Student: The target is an acyl-CoA-binding protein from Bacteroidota: MELQELFEQAVAGTKTLTEKPDNETLLKLYSLYKQATEGDNAESGPSNPFDFVAKFKHEAWDKLKGTSREEAMEKYIALVNVLKGQ
The starting design is an antibody Fv: VH: EVQLVQSGAEVKKPGASVKVSCKASGYTFTDYIMHWVRQAPGQGLEWIGMIDISSGATKYRQKFQGRVTMTADTSTSTVYMELSSLRSEDTAVYYCARQEDPLVSFSPSGGFDVWGQGTLVTVSS VL: DVQVTQSPSSLSASVGDRVTITCRSSQSPPDEDDPEQLSWYLHKPGKAPQLLIYEVSKRASGVPDRFSGSGSGTDFTLTISSLQPEDFATYYCMQYLNSLMTFGQGTKVEIK

Predicted structure:
């Protein structure tokens, strides 16, 4: 099965989780998904300094700069497998 | 030792202004957001607003908008809250409280972990 | 504006009792995958409030393990598993939403 298909299955698999992951894990899922689908963060960041969630999401994605889309997909799949008990 | 030390009690007349100081020590002042919270007699805690120390940006609860100003002086590690057009219902204990910047803590809801001792402001004719 | 309501407003309990306090918000995060931003505080007269729980369920440094938090969406709970003499106080939840901080009205825990 090709990497793109495995990645898409992992994305769909997040909808079958029985419990909401903790905040750190949600952030890892978000940032890896963005890196895998859009590459390096080219956005200037949120304009509202008190939108802490948006700032935190932007920083988490920004920290993945230089990670290939393929590597981000692999890390995303691995994280979802851990969350599903495997 | 992390501390927030506030200025002393104030007695004011209606229509006056009060400026409360909050001096920080024992930590990196600019890594934090400073909040102001008050408690009027017989009432619960009420959030007034916040200041991002590094940028100076502020956000206030709508009921205080236009009457409150928060400022920070990084050279003295001190935050100020000024409340104008005082009314009797502004009688309260005013607290400063810090929150670690989410970008520093990697936590979007780190809570108010250290508080000042409180400043009683009494507004009476 | 977000409204945050605690239940009960007050309660009487004895040392050793299990105490449960609930916090209900009028709103939840607009994206269900966004983190929950709710904290709990203890407040005694003449003292500054004290952080107990942040991020719904994480204990602040130095807070005993008899304090626990849970919940999601609009409904949150603070539990004290075995009440101690120092736990008689007023408890507040606080939600951060829409760039604003909103306290519940408080729950006073008194000696029976």
């Amino acid at each position: 099965m090709e990497l793109q298909e495995l990645f898409e299955q992992a994305v769909a698999g997040t909808k079958t989780l029985t419990e909401k992951p903790d905040n750190e894990t949600l952030l890892k899922l978000y940032s890896l998904y963005k890196q895998a689908t859009e590459g390096d963060n080219a956005e200037s960041g949120p304009s509202n300094p008190f939108d802490f969630v948006a700032k935190f999401k932007h920083e988490a994605w920004d920290k993945l700069k230089g990670t290939s889309r393929e590597e981000a997909m692999e890390k995303y799949i691995a994280l979802v497998n851990v969350l599903k008990g495997q | 030792e992390v501390q927030l030390v506030q200025s002393g009690a104030e007695v004011k007349k209606p229509g006056a202004s009060v400026k409360v100081s909050c001096k920080a020590s024992g930590y990196t002042f600019t890594d934090y957001i400073m909040h102001w919270v008050r408690q009027a007699p017989g009432q619960g805690l009420e959030w007034i607003g916040m200041i991002d120390i590094s940028s100076g940006a502020t956000k206030y609860r709508q009921k205080f908008q236009g009457r409150v100003t928060m400022t920070a002086d990084t050279s003295t590690s001190t935050v100020y809250m000024e409340l104008s057009s005082l009314r009797s219902e502004d009688t309260a204990v005013y607290y400063c409280a810090r929150q670690e910047d989410p970008l520093v803590s990697f936590s979007p809801s780190g809570g108010f972990d250290v508080w000042g001792q409180g400043t009683l402001v009494t507004v009476s004719s | 504006d977000v409204q945050v309501t605690q239940s009960p407003s007050s309660l009487s309990a004895s040392v050793g009792d299990r105490v449960t306090i609930t916090c209900r918000s009028s709103q939840s995060p607009p994206d269900e995958d966004d983190p929950e931003q709710l904290s709990w505080y203890l407040h005694k007269p003449g003292k500054a409030p004290q952080l107990l729980i942040y991020e719904v369920s994480k204990r602040a440094s130095g807070v005993p393990d008899r304090f626990s938090g849970s919940g999601s969406g609009t409904d949150f709970t603070l539990t004290i598993s075995s009440l101690q003499p120092e736990d008689f106080a007023t408890y507040y939840c606080m939600q951060y939403l829409n760039s604003l901080m909103t306290f519940g009205q408080g729950t006073k825990v008194e000696i029976k």
How does it sit?

Tutor: All structures and outcomes here come from computational prediction, not measurement. H: and L: mark the binder's heavy and light chains, each numbered sequentially; unprefixed residues are the target's.

The heavy-chain loops and CDR-L3 gather around Phe50, in a target loop, and Phe52 and Phe56, on the following helix. CDR-L1 covers Val53 and forms salt bridges with Lys20 and Lys57. This design is our first incumbent, the best so far, on which mutations are made.

Student: What does L:serine 99 to arginine do?

Tutor: Predicted stability stays about the same. This CDR-L3 serine hydrogen-bonds to Asn48 and the Phe50 backbone. Arginine instead rests against Asn48 and forms a salt bridge with Asp51, apparently an even trade. The incumbent stays.

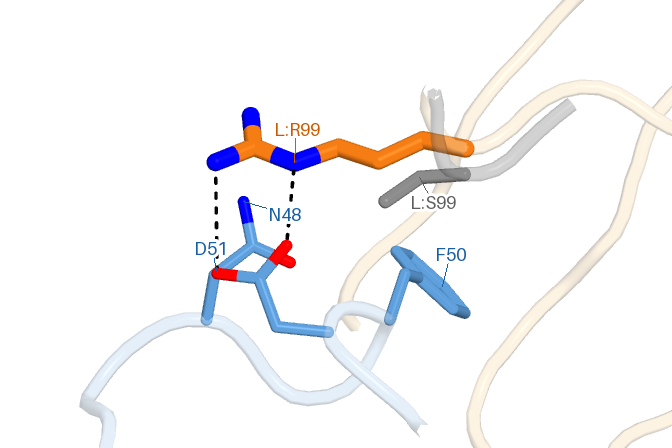
L:serine 99 (gray) to arginine (orange), with target Asn48, Phe50 and Asp51 in blue. Only one of the repeated predictions is pictured each time, with dashes for its possible hydrogen bonds; the description keeps to bonds found in a majority of the models.

Student: And L:proline 35 to asparagine?

Tutor: That is predicted to destabilize the complex. The CDR-L1 proline lies against Asn23 and Val53, and its ring may brace the loop. The asparagine design cannot be placed reliably, so its contacts are unknown.

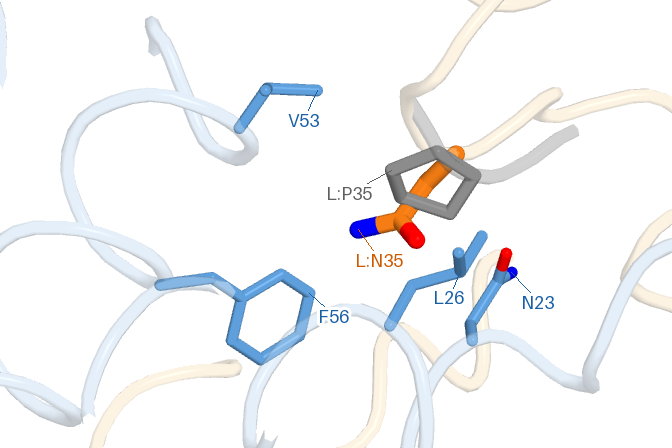
L:proline 35 to asparagine, near target Asn23, Leu26, Val53 and Phe56.

Student: Next door, L:aspartate 34 to glutamate?

Tutor: Again, destabilization is predicted. Aspartate pairs with Lys57, touches Val53 and makes a backbone hydrogen bond to Lys20. Glutamate yields no dependable structure; since it keeps the charge, its extra length may be the problem.

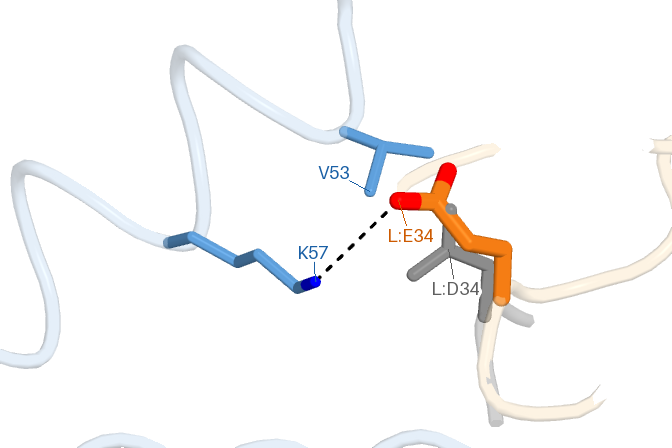
L:aspartate 34 to glutamate, beside target Val53 and Lys57.

Student: What about H:lysine 59 to arginine?

Tutor: The modelled complex is about as stable as before. Both long, positive side chains reach from CDR-H2 to lie against Phe50, and seem interchangeable. Lysine remains.

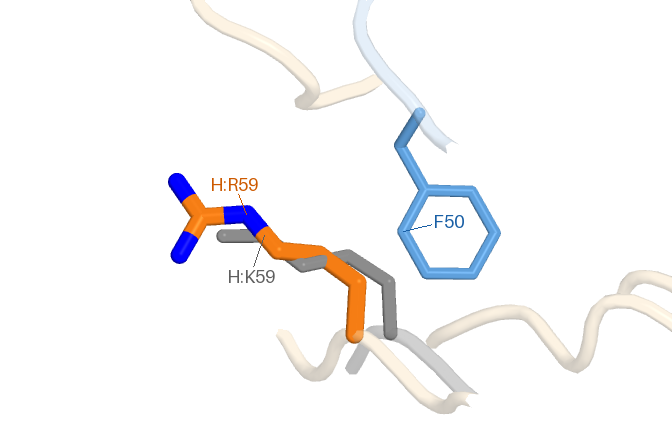
H:lysine 59 to arginine, beside target Phe50.

Student: H:alanine 57 to phenylalanine?

Tutor: This is predicted to destabilize the complex greatly. Alanine's methyl group, also in CDR-H2, sits against Phe50. An aromatic ring may not fit there, though this design's placement is too uncertain to tell.

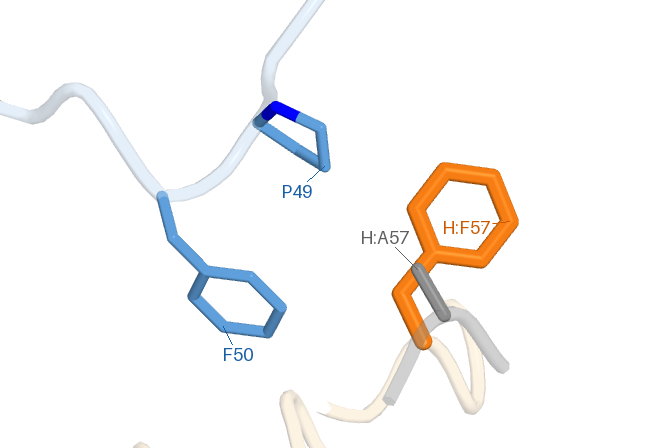
H:alanine 57 to phenylalanine, with target Pro49 and Phe50.

Student: How does L:serine 99 to isoleucine fare?

Tutor: It leaves predicted stability essentially unchanged, so serine stays. Isoleucine gives up both hydrogen bonds, but its nonpolar contact with Phe50 plausibly compensates.

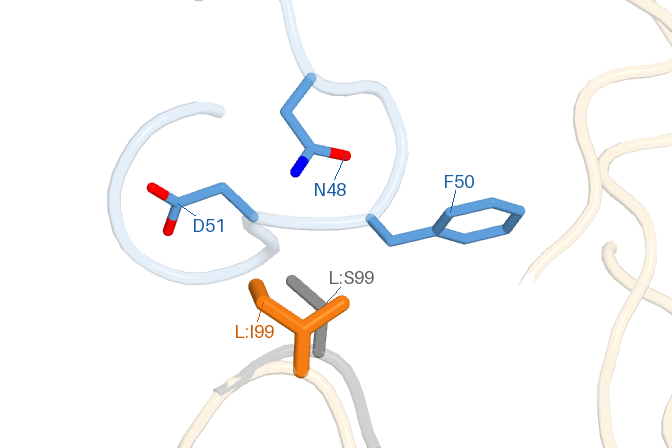
L:serine 99 to isoleucine, near target Asn48, Phe50 and Asp51.

Student: And H:methionine 50 to glycine?

Tutor: Neither stabilization nor destabilization is predicted. This CDR-H2 position loses most of its contact with Phe50, and H:Ala57 shifts from Phe50 to Pro49. Meanwhile L:Met101 meets Phe52 and L:Tyr96 hydrogen-bonds to the Phe52 backbone, perhaps offsetting the loss. Methionine is retained.

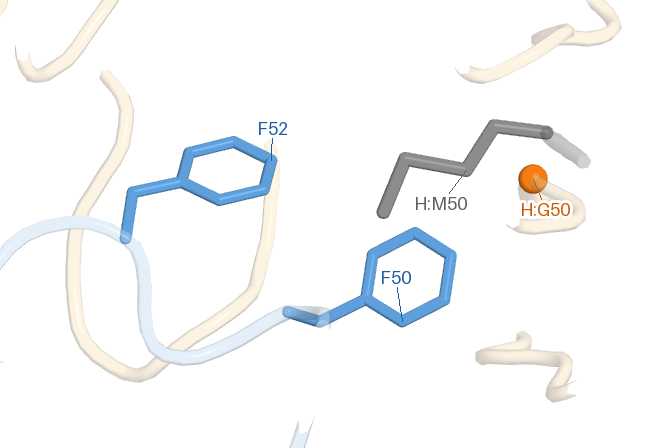
H:methionine 50 to glycine, with target Phe50 and Phe52.

Student: What about L:serine 99 to proline?

Tutor: Proline is predicted to destabilize the complex, and gives no trustworthy arrangement. Arginine and isoleucine shed serine's hydrogen bonds without penalty, so the likelier cause is proline's restriction of the loop backbone.

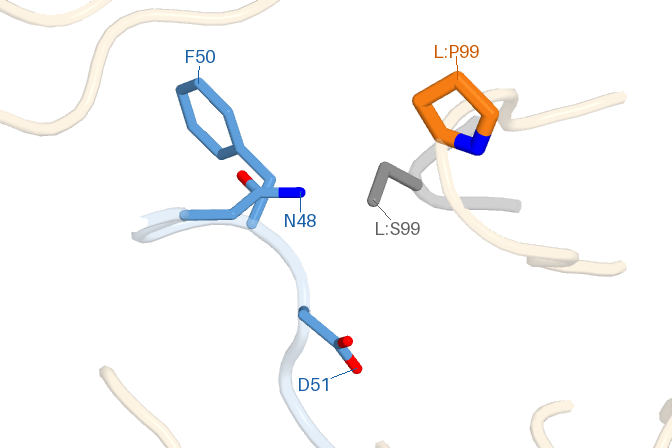
L:serine 99 to proline, near target Asn48, Phe50 and Asp51.

Student: H:leucine 103 to serine?

Tutor: Computed stability holds level, and the incumbent stands. The CDR-H3 leucine leans on Lys55 and Glu59, whereas serine only grazes Glu59. H:Phe106 also leaves Phe56, and L:Asp34 loses its backbone bond to Lys20. The contacts don't explain why this costs so little.

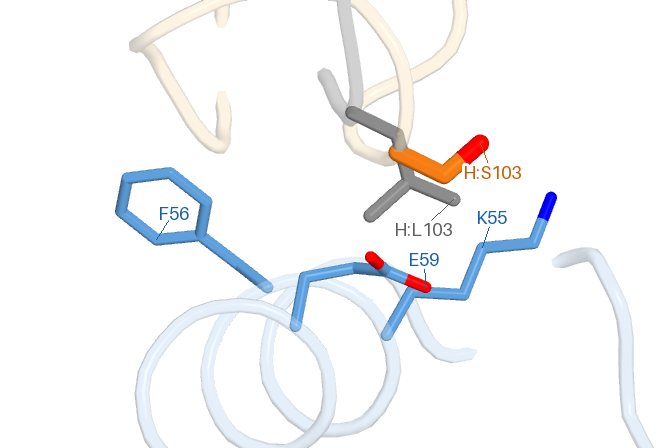
H:leucine 103 to serine, beside target Lys55, Phe56 and Glu59.

Student: And H:glycine 110 to isoleucine?

Tutor: This mutation is predicted to stabilize the complex, and the design becomes the incumbent. Glycine has no consistent target contact, while isoleucine reaches from CDR-H3 to Phe52 and Phe56, probably burying more of their nonpolar rings. Nearby, H:Met50 gains contact with Phe52, H:Pro102 meets Phe56, and L:Tyr96 hydrogen-bonds to the Phe52 backbone. However, H:Leu103 parts from Glu59, and H:Phe106 from Phe56.

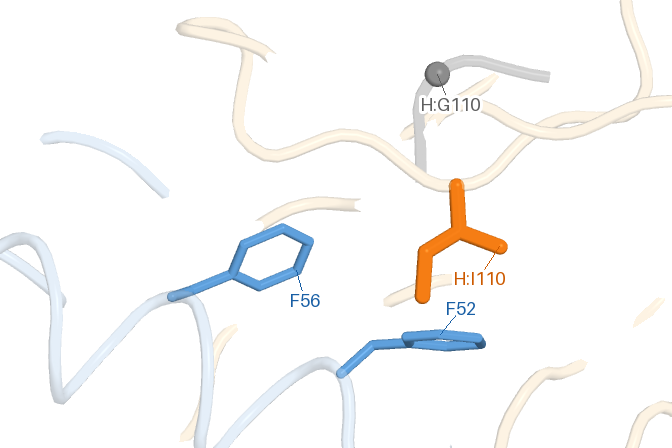
H:glycine 110 to isoleucine, with target Phe52 and Phe56.

Student: On that design, what does H:aspartate 52 to isoleucine do?

Tutor: Further stabilization is predicted, so it too carries forward. Aspartate in CDR-H2 holds a charge against Phe50; isoleucine covers both Pro49 and Phe50, likely a better match for that greasy patch. H:Phe106 picks up Glu59, while H:Gln99 loses Phe52 and L:Ser99 loses its bond to Asn48.

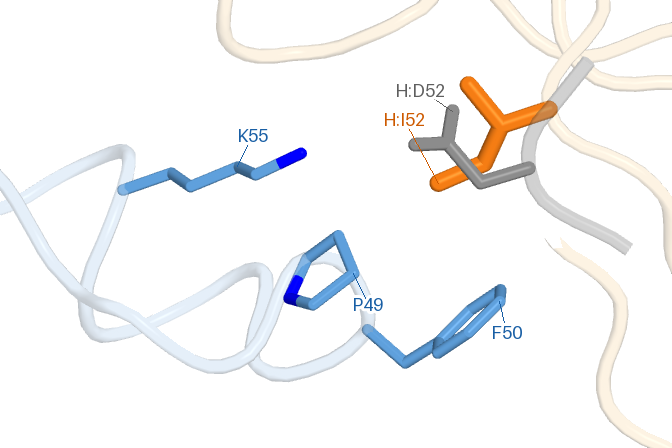
H:aspartate 52 to isoleucine, near target Pro49, Phe50 and Lys55.

Student: How about L:serine 99 to lysine?

Tutor: It is predicted to destabilize the complex severely. The incumbent's serine touches Phe50 and hydrogen-bonds to its backbone; lysine leaves no reliable structure to inspect. Charge alone is a poor explanation, since arginine is tolerated in the starting design. The altered surroundings may matter, but the cause is unclear.

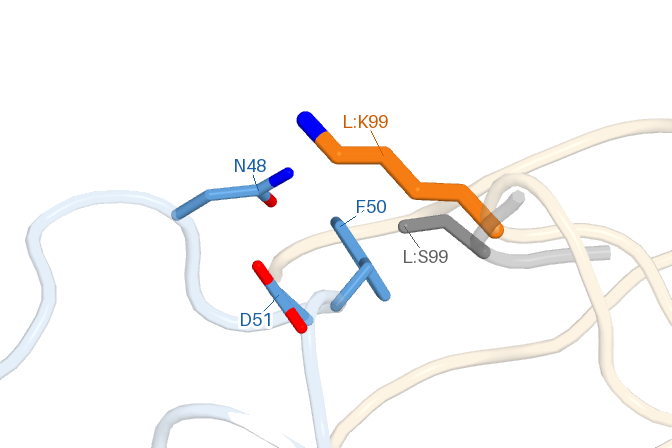
L:serine 99 to lysine, overlaid on the incumbent's pose, with target Asn48, Phe50 and Asp51.

Student: L:glutamine 37 to phenylalanine?

Tutor: By prediction this stabilizes the complex, giving a new incumbent. At this stage the CDR-L1 glutamine contacts Phe56. Phenylalanine spans both Val53 and Phe56, and its ring presumably suits this hydrophobic helix face better than an amide does. L:Glu55 also regains a hydrogen bond to Asn23.

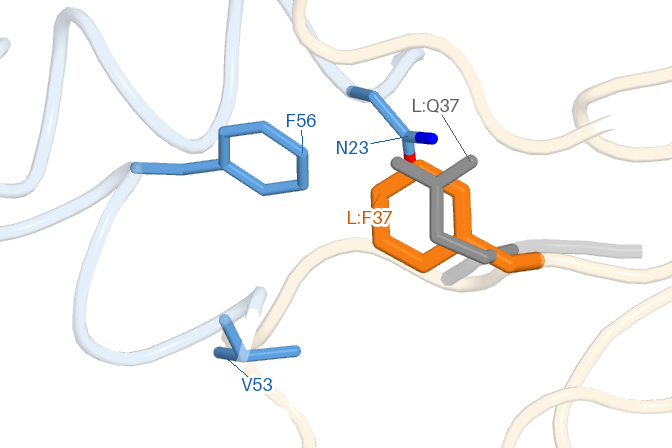
L:glutamine 37 to phenylalanine, near target Asn23, Val53 and Phe56.

Student: And H:serine 109 to methionine?

Tutor: Predicted stability hardly moves, so serine stays. Either residue at this CDR-H3 position merely brushes Phe56, although L:Glu55 adds packing against Asn23. Extra hydrophobic bulk seems to offer little without a surface to cover.

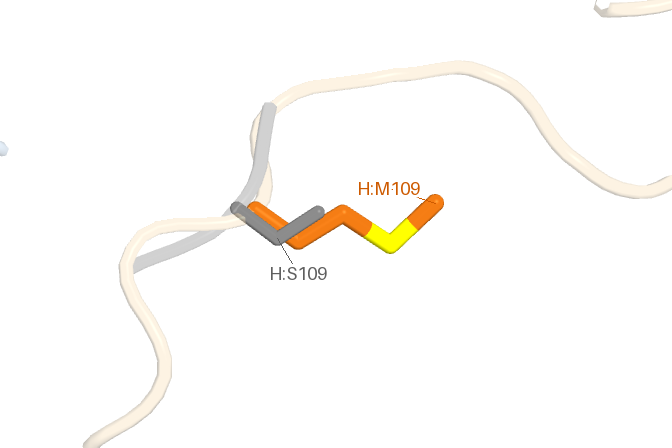
H:serine 109 to methionine, shown in close-up.

Student: What does H:methionine 50 to glycine do in this incumbent?

Tutor: Once more the predicted effect on stability is neutral, and the mutation is set aside. Methionine now touches Phe50 and Phe52, while glycine scarcely reaches Phe50. H:Ala57 again trades Phe50 for Pro49, suggesting that the loop can adjust.

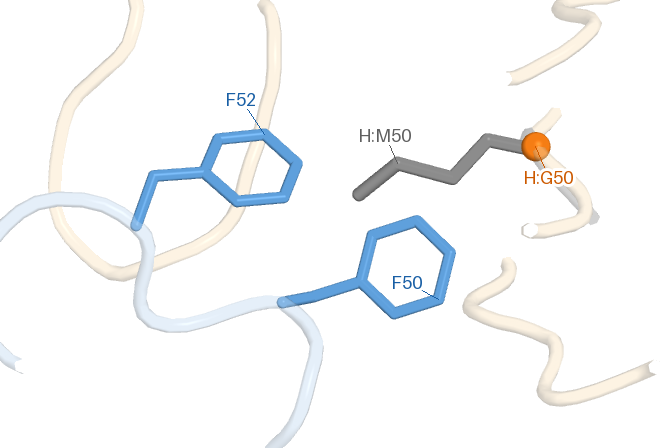
H:methionine 50 to glycine, beside target Phe50 and Phe52.

Student: Which design ranks highest overall?

Tutor: The one combining H:Ile110, H:Ile52 and L:Phe37, whose complex is predicted to be far more stable than the starting one: VH: EVQLVQSGAEVKKPGASVKVSCKASGYTFTDYIMHWVRQAPGQGLEWIGMIIISSGATKYRQKFQGRVTMTADTSTSTVYMELSSLRSEDTAVYYCARQEDPLVSFSPSIGFDVWGQGTLVTVSS VL: DVQVTQSPSSLSASVGDRVTITCRSSQSPPDEDDPEFLSWYLHKPGKAPQLLIYEVSKRASGVPDRFSGSGSGTDFTLTISSLQPEDFATYYCMQYLNSLMTFGQGTKVEIK

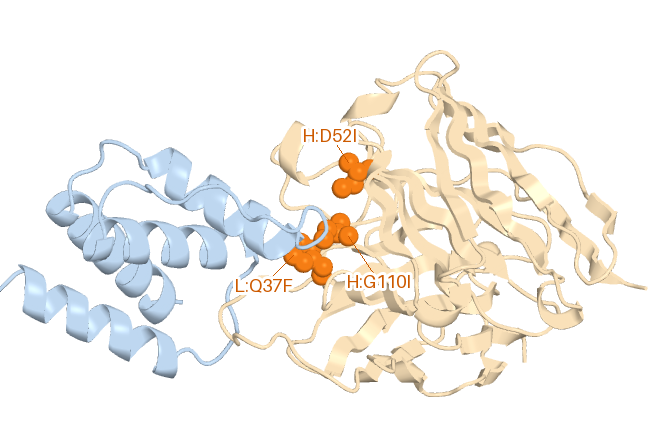
The whole final complex, with the target pale blue, the binder pale orange and side chains differing from the start as orange spheres.

Student: So what does this target want from a binder?

Tutor: The predictions favor hydrophobic cover for its three interface phenylalanines: branched aliphatic side chains at H:52 against Pro49 and Phe50 and at H:110 against Phe52 and Phe56, plus an aromatic ring at L:37 over Val53 and Phe56. Around these, L:Tyr96 hydrogen-bonds to the target backbone, and L:Asp34 and L:Glu36 pair with Lys57 and Lys20 respectively.

They also favor keeping aspartate at L:34, proline at L:35 and a small residue at H:57, while H:50, H:59, H:103 and H:109 tolerate the replacements tried. The changes to avoid are a longer acid at L:34, asparagine at L:35, a bulky ring at H:57, and proline or lysine at L:99.